Mutating a minibinder against a Knr4/Smi1-like protein

The target is a Knr4/Smi1-like domain-containing protein from Bacillales.

Target sequence: MSINKALEIIEANQEEADFIGEIDEQTIIDAENKLMVKFPKSYRAFLKKYGLGDIFGQEIYGLGTDETGIPNMIWITKELRETEDLPNNLICFYFADDGEYFCLDCSKVLSNNDDNAPVVSFIGGLPIKEQSFEMIAENFGDFLSELLNNSL

Starting binder sequence: SLEEEVAALKAEVAELEEIVAALEAVAEQSGAIRRELHRKQRDLKRVKVYLYGNMRRLGLNINQ

This is the structural model for those sequences.
């Protein structure tokens, strides 16, 4: 599984990493209820082990901090929903160098074991009808493993 | 005010960009410098998230 490759890279490069650490299942469940989506398996695996943080200068939004700003994923997802019309099936986890938000499309995630949530781009300031929602990766695990491999 | 916040964030972006450029010039010399570069790159992206969001609330073009 590509998420396992990503987690192995993090484990092998901890001197480059700054993550808050493990969070419990209830924190994830509370976030899912607040955002009204089910999180995909690979993102759930990352959240459980690392919460949120950065490695190689690449910050992944997550859980385990107050909902007062980035890198808390609830805060940014709600912010984009309220101010930019982010669709309710999308959750934001990353801000790209070119100013795009990367989101997981959770519309087909039915259980904790589903990972059918492609990573799509969302352009701030662009009307919703003009968004292409370009697919960046087939799932979070593929995205993260590619990101980390390219950072080595 | 929101305008004052945008001005302050623009100044912080400019400062972080100068630091990033200086660190890139020397990053090949030390792993410690490379790690500091990565921290500043993260910080820069964080500031940009708030800057661009606030500029959009004011109706400003983020390329200005």
């Amino acid at each position: 599984m590509s998420i396992n490759k990503a987690l192995e890279i993090i484990e092998a490069n901890q001197e480059e990493a700054d993550f808050i650490g493990e969070i419990d299942e209830q924190t994830i469940i509370d976030a899912e209820n607040k955002l009204m989506v089910k999180f995909p398996k690979s993102y759930r695996a990352f959240l459980k082990k690392y919460g949120l943080g950065d490695i190689f200068g690449q910050e992944i939004y997550g859980l385990g901090t107050d909902e007062t700003g980035i890198p808390n994923m609830i805060w940014i997802t709600k912010e984009l929903r309220e101010t930019e019309d982010l669709p309710n099936n999308l959750i934001c986890f990353y801000f790209a160098d070119d100013g795009e938000y990367f989101c997981l499309d959770c519309s087909k995630v039915l259980s904790n074991n589903d990972d059918n949530a492609p990573v799509v781009s969302f352009i701030g300031g662009l009307p919703i009808k003009e968004q292409s929602f370009e697919m960046i990766a087939e799932n979070f695990g593929d995205f993260l493993s590619e990101l980390l491999n390219n950072s080595l | 005010s929101l305008e004052e916040e945008v001005a302050a964030l623009k100044a912080e972006v400019a400062e972080l960009e100068e630091i990033v450029a200086a660190l890139e010039a020397v990053a090949e010399q030390s792993g410690a410098i490379r790690r500091e570069l990565h921290r500043k790159q993260r910080d820069l992206k964080r500031v940009k998230v708030y800057l661009y969001g606030n500029m959009r609330r004011l109706g400003l073009n983020i390329n200005q």

All structures and outcomes here are computed predictions rather than measurements, so real binding may differ.

1. The binder mutant R34->E + R42->E + Y50->F is expected to hurt relative to the starting design, which serves as the template. In the template, R34 and R42 form salt bridges with target E16 and D54, while Y50 hydrogen bonds to the backbone of target I70. The mutant has no reliable predicted placement. Glutamates probably repel the acidic partners, and phenylalanine lacks the hydrogen-bonding hydroxyl, but these effects cannot be separated.

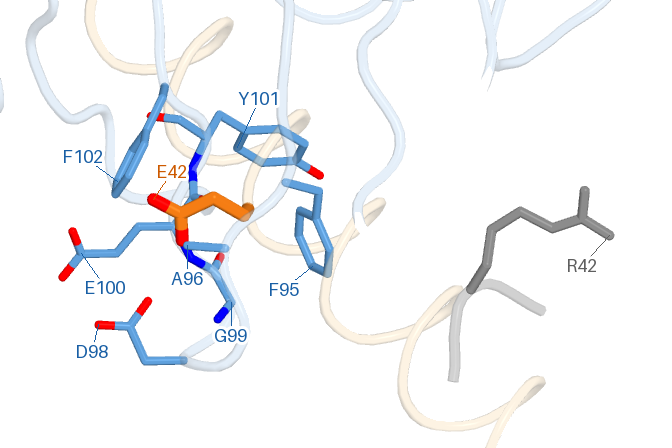
R42->E overlaid on the template's pose, with the old side chain gray, the new one orange, and target residues including F95, D98 and Y101 blue. Each close-up shows one of several predicted models, with close polar atoms joined by dashes; the text counts only contacts that most of the models share.

2. R42->L + K45->Y is also expected to hurt. Binder K45 normally pairs with target D97, hydrogen bonds to target Y94 and the F95 backbone, and rests against F95. The mutant cannot be docked with confidence. Both replacements are uncharged, so a likely cost is leaving target D54 and D97 without positive partners.

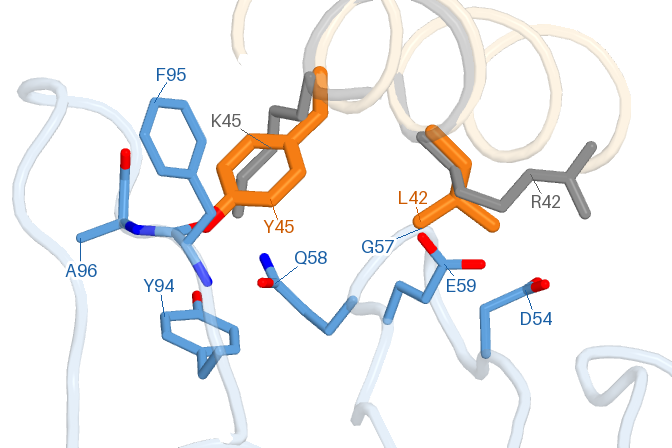
R42->L + K45->Y overlaid on the template's pose, with target D54, E59, Y94 and F95.

3. Making R35->Y + H38->I + R46->Y is expected to hurt. The template's R35 and R46 form salt bridges with target E16 and E59, and its H38 lies against target F56 and G57. Tyrosine offers bulk but cannot form an ion pair, which may be why no dependable complex emerges.

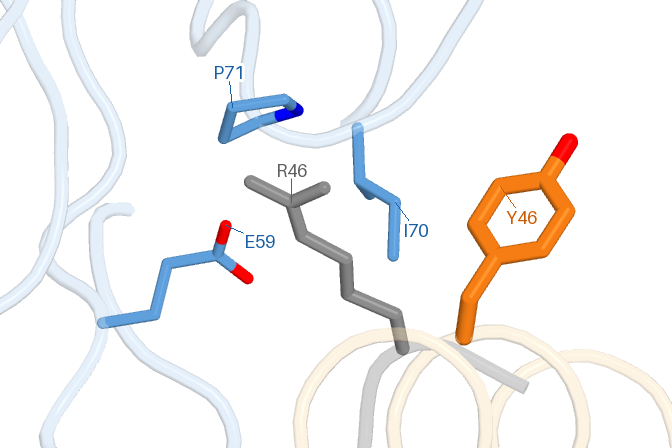
R46->Y beside target E59, I70 and P71.

4. H38->T + R46->N + Y50->K is expected to hurt as well. Binder R46 and Y50 both lean on target I70 in the template, and Y50 also meets target W75. The mutant's position is uncertain. Plausibly, the shorter threonine and asparagine fail to reach the old partners, while lysine is a poor substitute for a ring among nonpolar groups.

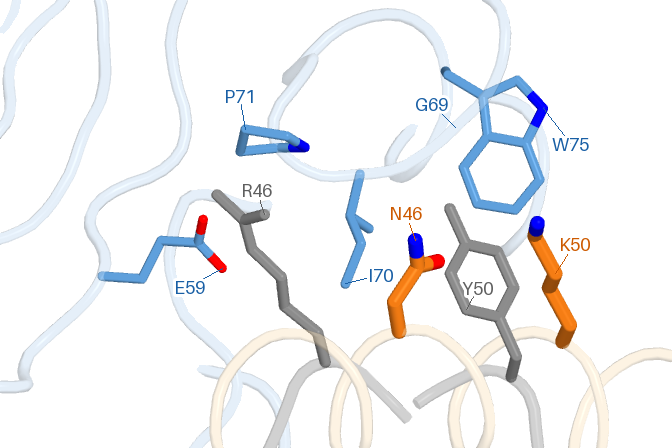
R46->N + Y50->K with target E59, I70 and W75.

5. V49->F + R56->H is expected to make little difference, and the template stays. Binder V49 touches target I70 and F95, and phenylalanine extends this to W75, I76 and Y101. Histidine gives up the arginine's salt bridge to target E84 and hydrogen bond to Y101, bonding instead to the backbone of target G124 and G125. Elsewhere, binder H38 gains a hydrogen bond to target E16, while binder K45 and Y50 lose packing against target F95 and W75, respectively. Gains and losses may simply cancel.

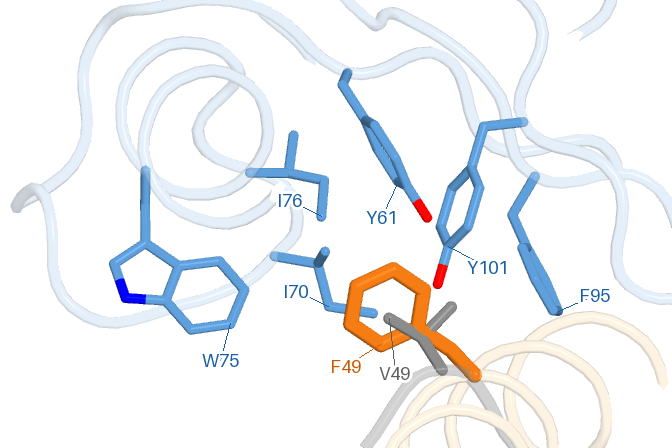
V49->F among target I70, W75, I76, F95 and Y101.

6. The combination R42->K + K45->G + K48->Q is expected to hurt, and yields no trustworthy binding arrangement. Binder K48 only grazes target F95, so it has little contact to lose. Lysine at 42 keeps the charge facing target D54 but has less reach than arginine. Glycine may be the greater problem, since it removes the whole side chain that engages target Y94 and D97 and tends to loosen helices.

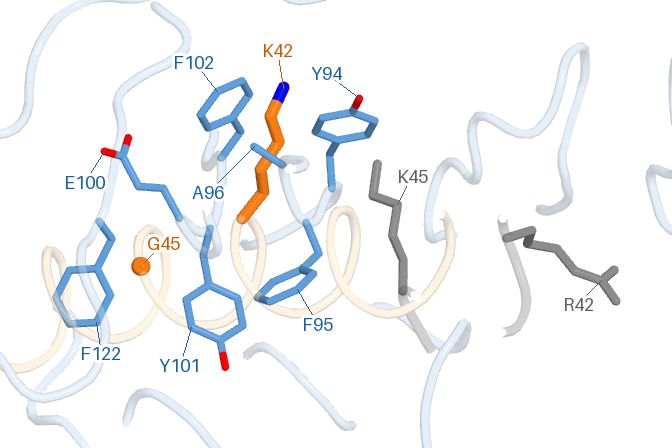
R42->K + K45->G superimposed on the template's pose, with target Y94, F95 and Y101.

7. R35->E + K45->F + V49->F is expected to hurt, leaving the binder's location unresolved. Phenylalanine at 49 is accommodated in mutant 5, so suspicion falls on its companions. One turns the salt bridge with target E16 into a potential repulsion, and the other cannot supply lysine's polar bonds to target Y94, F95 and D97.

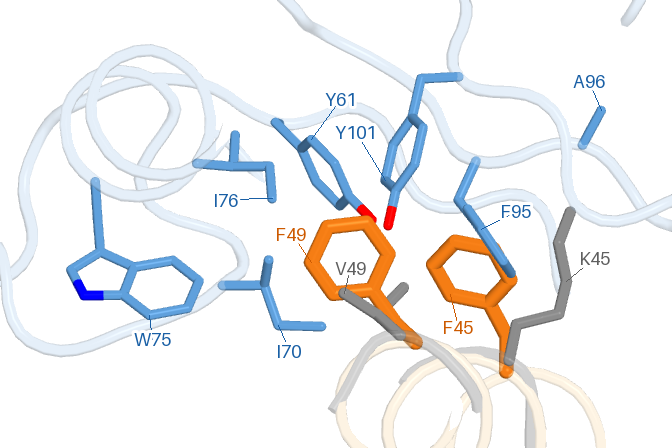
K45->F + V49->F overlaid on the template's pose, with target I70, W75, F95 and A96.

8. V49->L + N54->Q is expected to help, and this mutant becomes the template. Leucine keeps valine's contacts with target I70 and F95 and adds Y61, I76 and Y101. It is longer than valine and better suited to a helix, so it probably fills this hydrophobic pocket more comfortably. Binder position 54 makes no lasting target contact before or after, although a contribution from glutamine cannot be excluded.

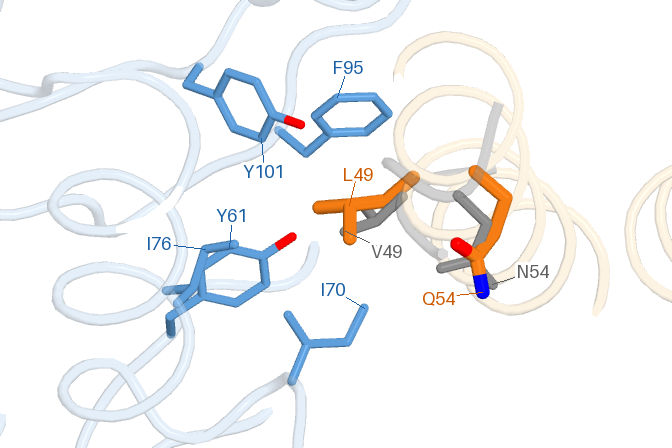
V49->L + N54->Q with target Y61, I70, I76, F95 and Y101.

9. Against the new template, R39->H + R42->N is expected to hurt greatly. Binder R39 has no steady partner here, whereas R42 lies along target D54, G57 and E59 and pairs with D54. No convincing complex is predicted. The contacts point to position 42, where a short, neutral asparagine is unlikely to satisfy the acidic patch.

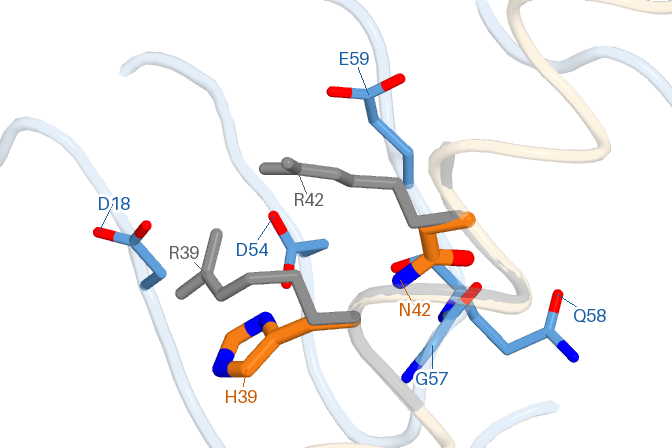
R39->H + R42->N superimposed on the template's pose, with target D18, D54 and E59.

10. K45->R + R46->L is expected to hurt badly, and the mutant finds no clear seat on the target. Leucine might preserve packing against target I70, but it cannot keep the salt bridge to E59. Arginine at 45 retains the charge that suits target D97, yet its broad tip may not reproduce lysine's hydrogen bonds to target Y94 and F95.

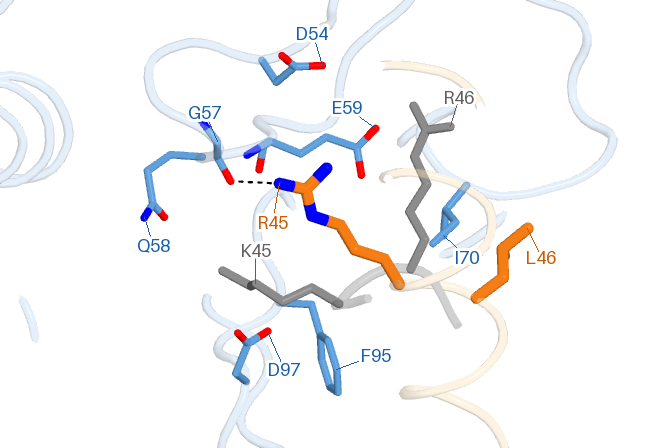
K45->R + R46->L near target E59, I70, F95 and D97.

11. Together, H38->V + R46->K + L49->V are expected to hurt severely. Returning to valine presumably surrenders leucine's extra reach to target Y61, I76 and Y101. However, the starting design docks with valine and this mutant does not do so reliably. That implicates the loss of the histidine ring against target F56, the shorter side chain facing target E59, or both.

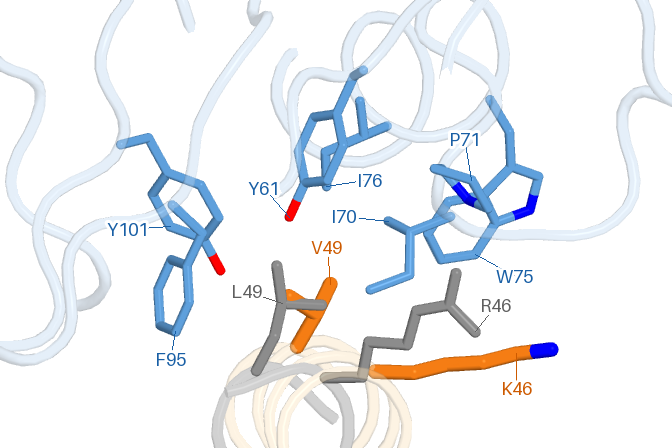
R46->K + L49->V with target Y61, I70, I76 and F95.

12. R46->W + Y52->N is expected to hurt by a wide margin. In the template, R46 pairs with target E59, and Y52 covers target F95 and G99. Tryptophan removes a charge and asparagine removes nonpolar surface. Either could matter, and the predicted complex is too uncertain to show new contacts.

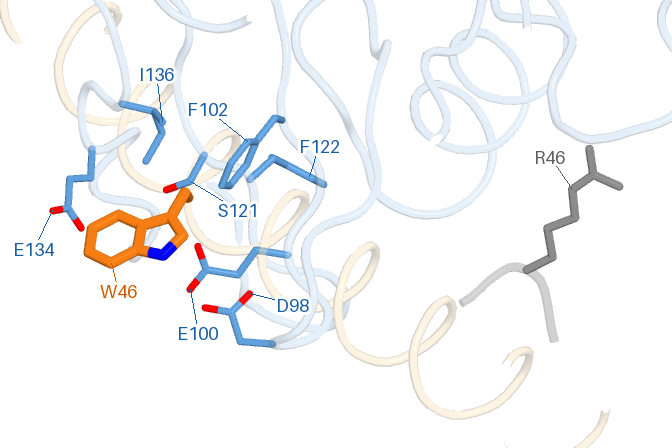
R46->W overlaid on the template's pose, with target D98, E100, F102 and F122.

13. I33->A + Y52->L + L60->K is expected to help greatly, and all three mutations enter the template. Lysine at 60 hydrogen bonds to the backbone of target T83, where leucine has no stable contact. Binder position 33 stays clear of the target, L52 only brushes the F95 and G99 that tyrosine covers, and binder R46 loses packing against target E59 while keeping the salt bridge. The new hydrogen bond may contribute, but the contacts do not explain so large a gain.

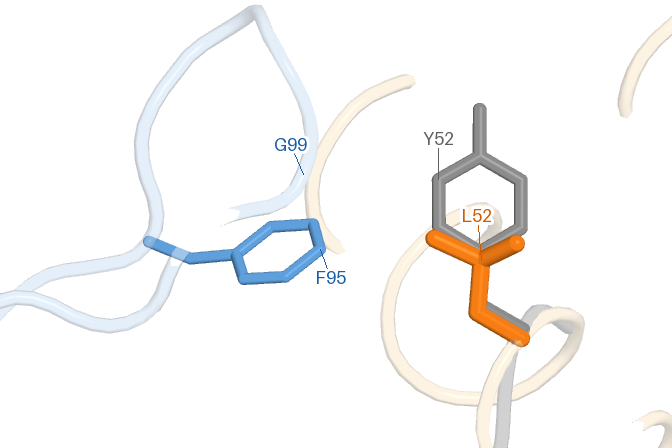
Y52->L beside target F95 and G99.

14. Introducing Y50->M + R57->Y is expected to hurt. Neither new side chain holds a steady contact. Position 50 loses its hydrogen bond to the target I70 backbone and its packing against I70 and W75, and position 57 loses its salt bridge to target E79. Binder L49 also slips away from target I76. Hydrophobicity alone seems insufficient at 50, where tyrosine supplies both a ring and a hydroxyl.

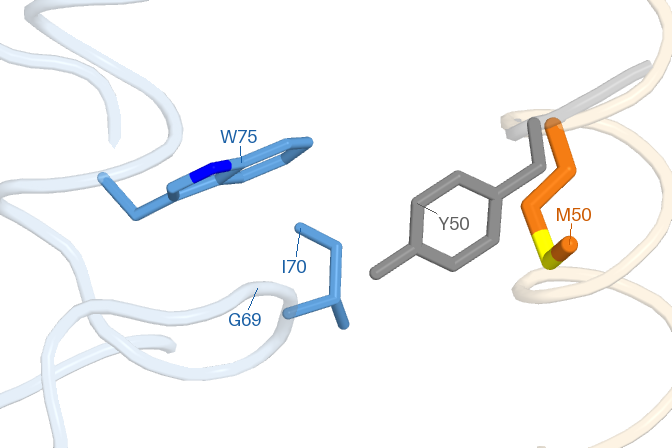
Y50->M near target G69, I70 and W75.

15. R42->L + K45->G is expected to hurt sharply. The mutations remove the binder groups that pair with target D54 and D97 and hydrogen bond to Y94 and F95, and no well-defined complex remains. The template's gains elsewhere apparently cannot replace this polar network.

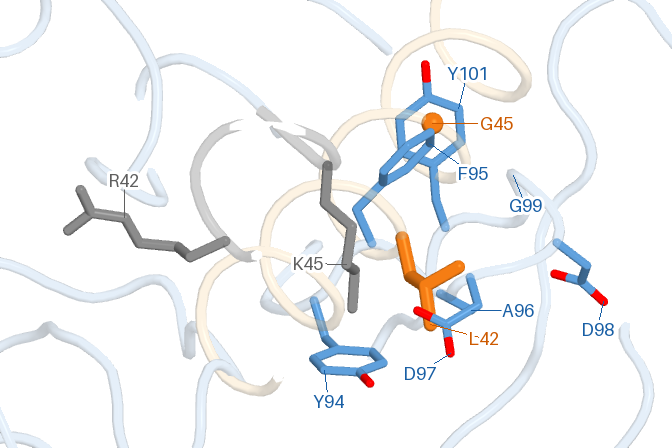
R42->L + K45->G superimposed on the template's pose, with target Y94, F95 and D97.

16. V6->I + G53->L is expected to help, and both mutations join the template. Glycine has no side chain to offer, whereas leucine settles against target W75 and E79 and probably steadies the binder's second helix. Binder L52 now packs against target F95 and Y101, although L49 loses target I76 and R56 loses its hydrogen bond to target Y101. Position 6, in the first helix, remains off the interface, making L53 the likelier contributor.

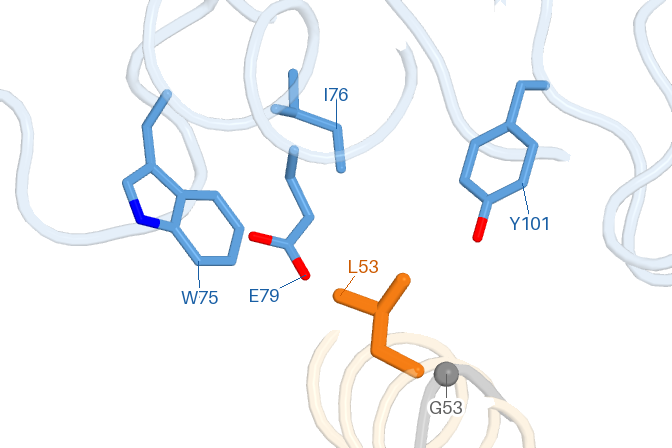
G53->L among target W75, I76, E79 and Y101.

17. R42->S + L49->W is expected to hurt substantially, so the template is kept. Serine cannot form the salt bridge to target D54, and tryptophan may overfill the space that leucine occupies between target I70, F95 and Y101. With no credible docked structure, crowding remains a guess, especially as every other mutant lacking R42 also fares worse.

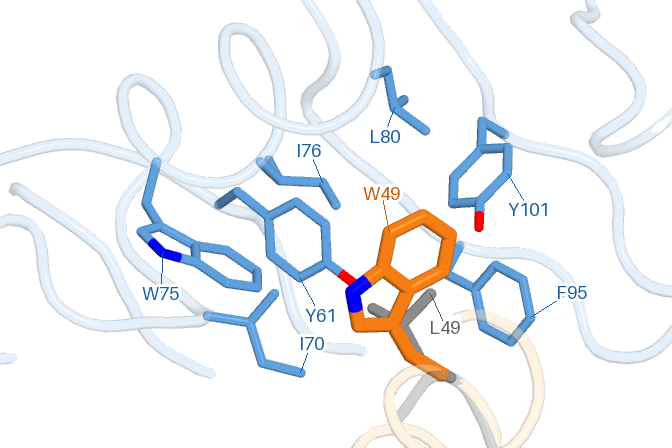
L49->W overlaid on the template's pose, with target Y61, I70, F95 and Y101.

The best design overall is mutant 16, which carries V6->I + I33->A + V49->L + Y52->L + G53->L + N54->Q + L60->K. It is predicted to be far better than the start, with a confidently modelled interface.

Final binder sequence: SLEEEIAALKAEVAELEEIVAALEAVAEQSGAARRELHRKQRDLKRVKLYLLLQMRRLGKNINQ

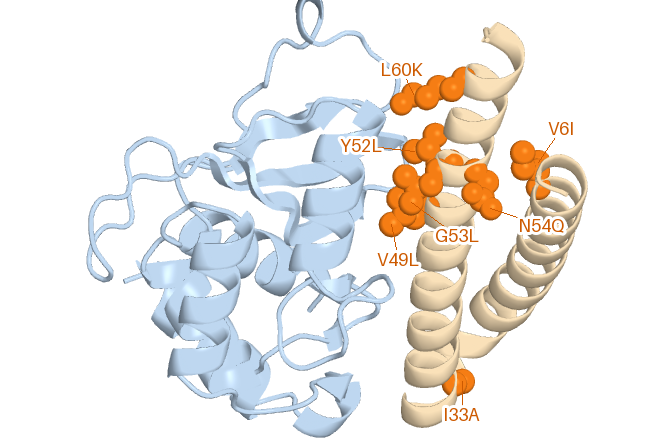
The final complex, with the target pale blue, the binder pale orange and side chains that differ from the start as orange spheres.

The predictions favor a binder whose second helix offers positive charges on either side of a hydrophobic patch. On one side, binder R35, R39, R42 and R46 pair with target E16, D18, D54 and E59, respectively. Binder H38 rests on target F56 and G57, and K45 hydrogen bonds to target Y94 and F95 beside D97. On the other side, binder R56 and R57 pair with target E84 and E79, and K60 reaches the target T83 backbone.

Between them, the predictions favor leucines at binder positions 49, 52 and 53 to cover target I70, W75, F95 and Y101, and a tyrosine at 50 that both packs and hydrogen bonds. They disfavor acidic residues facing the target's carboxylates, and replacement of binder H38, R42, K45, R46 or Y50. Even mutants that exchange lysine and arginine at 42, 45 or 46 fare worse, suggesting that shape may matter alongside charge. Because every mutant combines mutations, each preference at a single position remains an inference.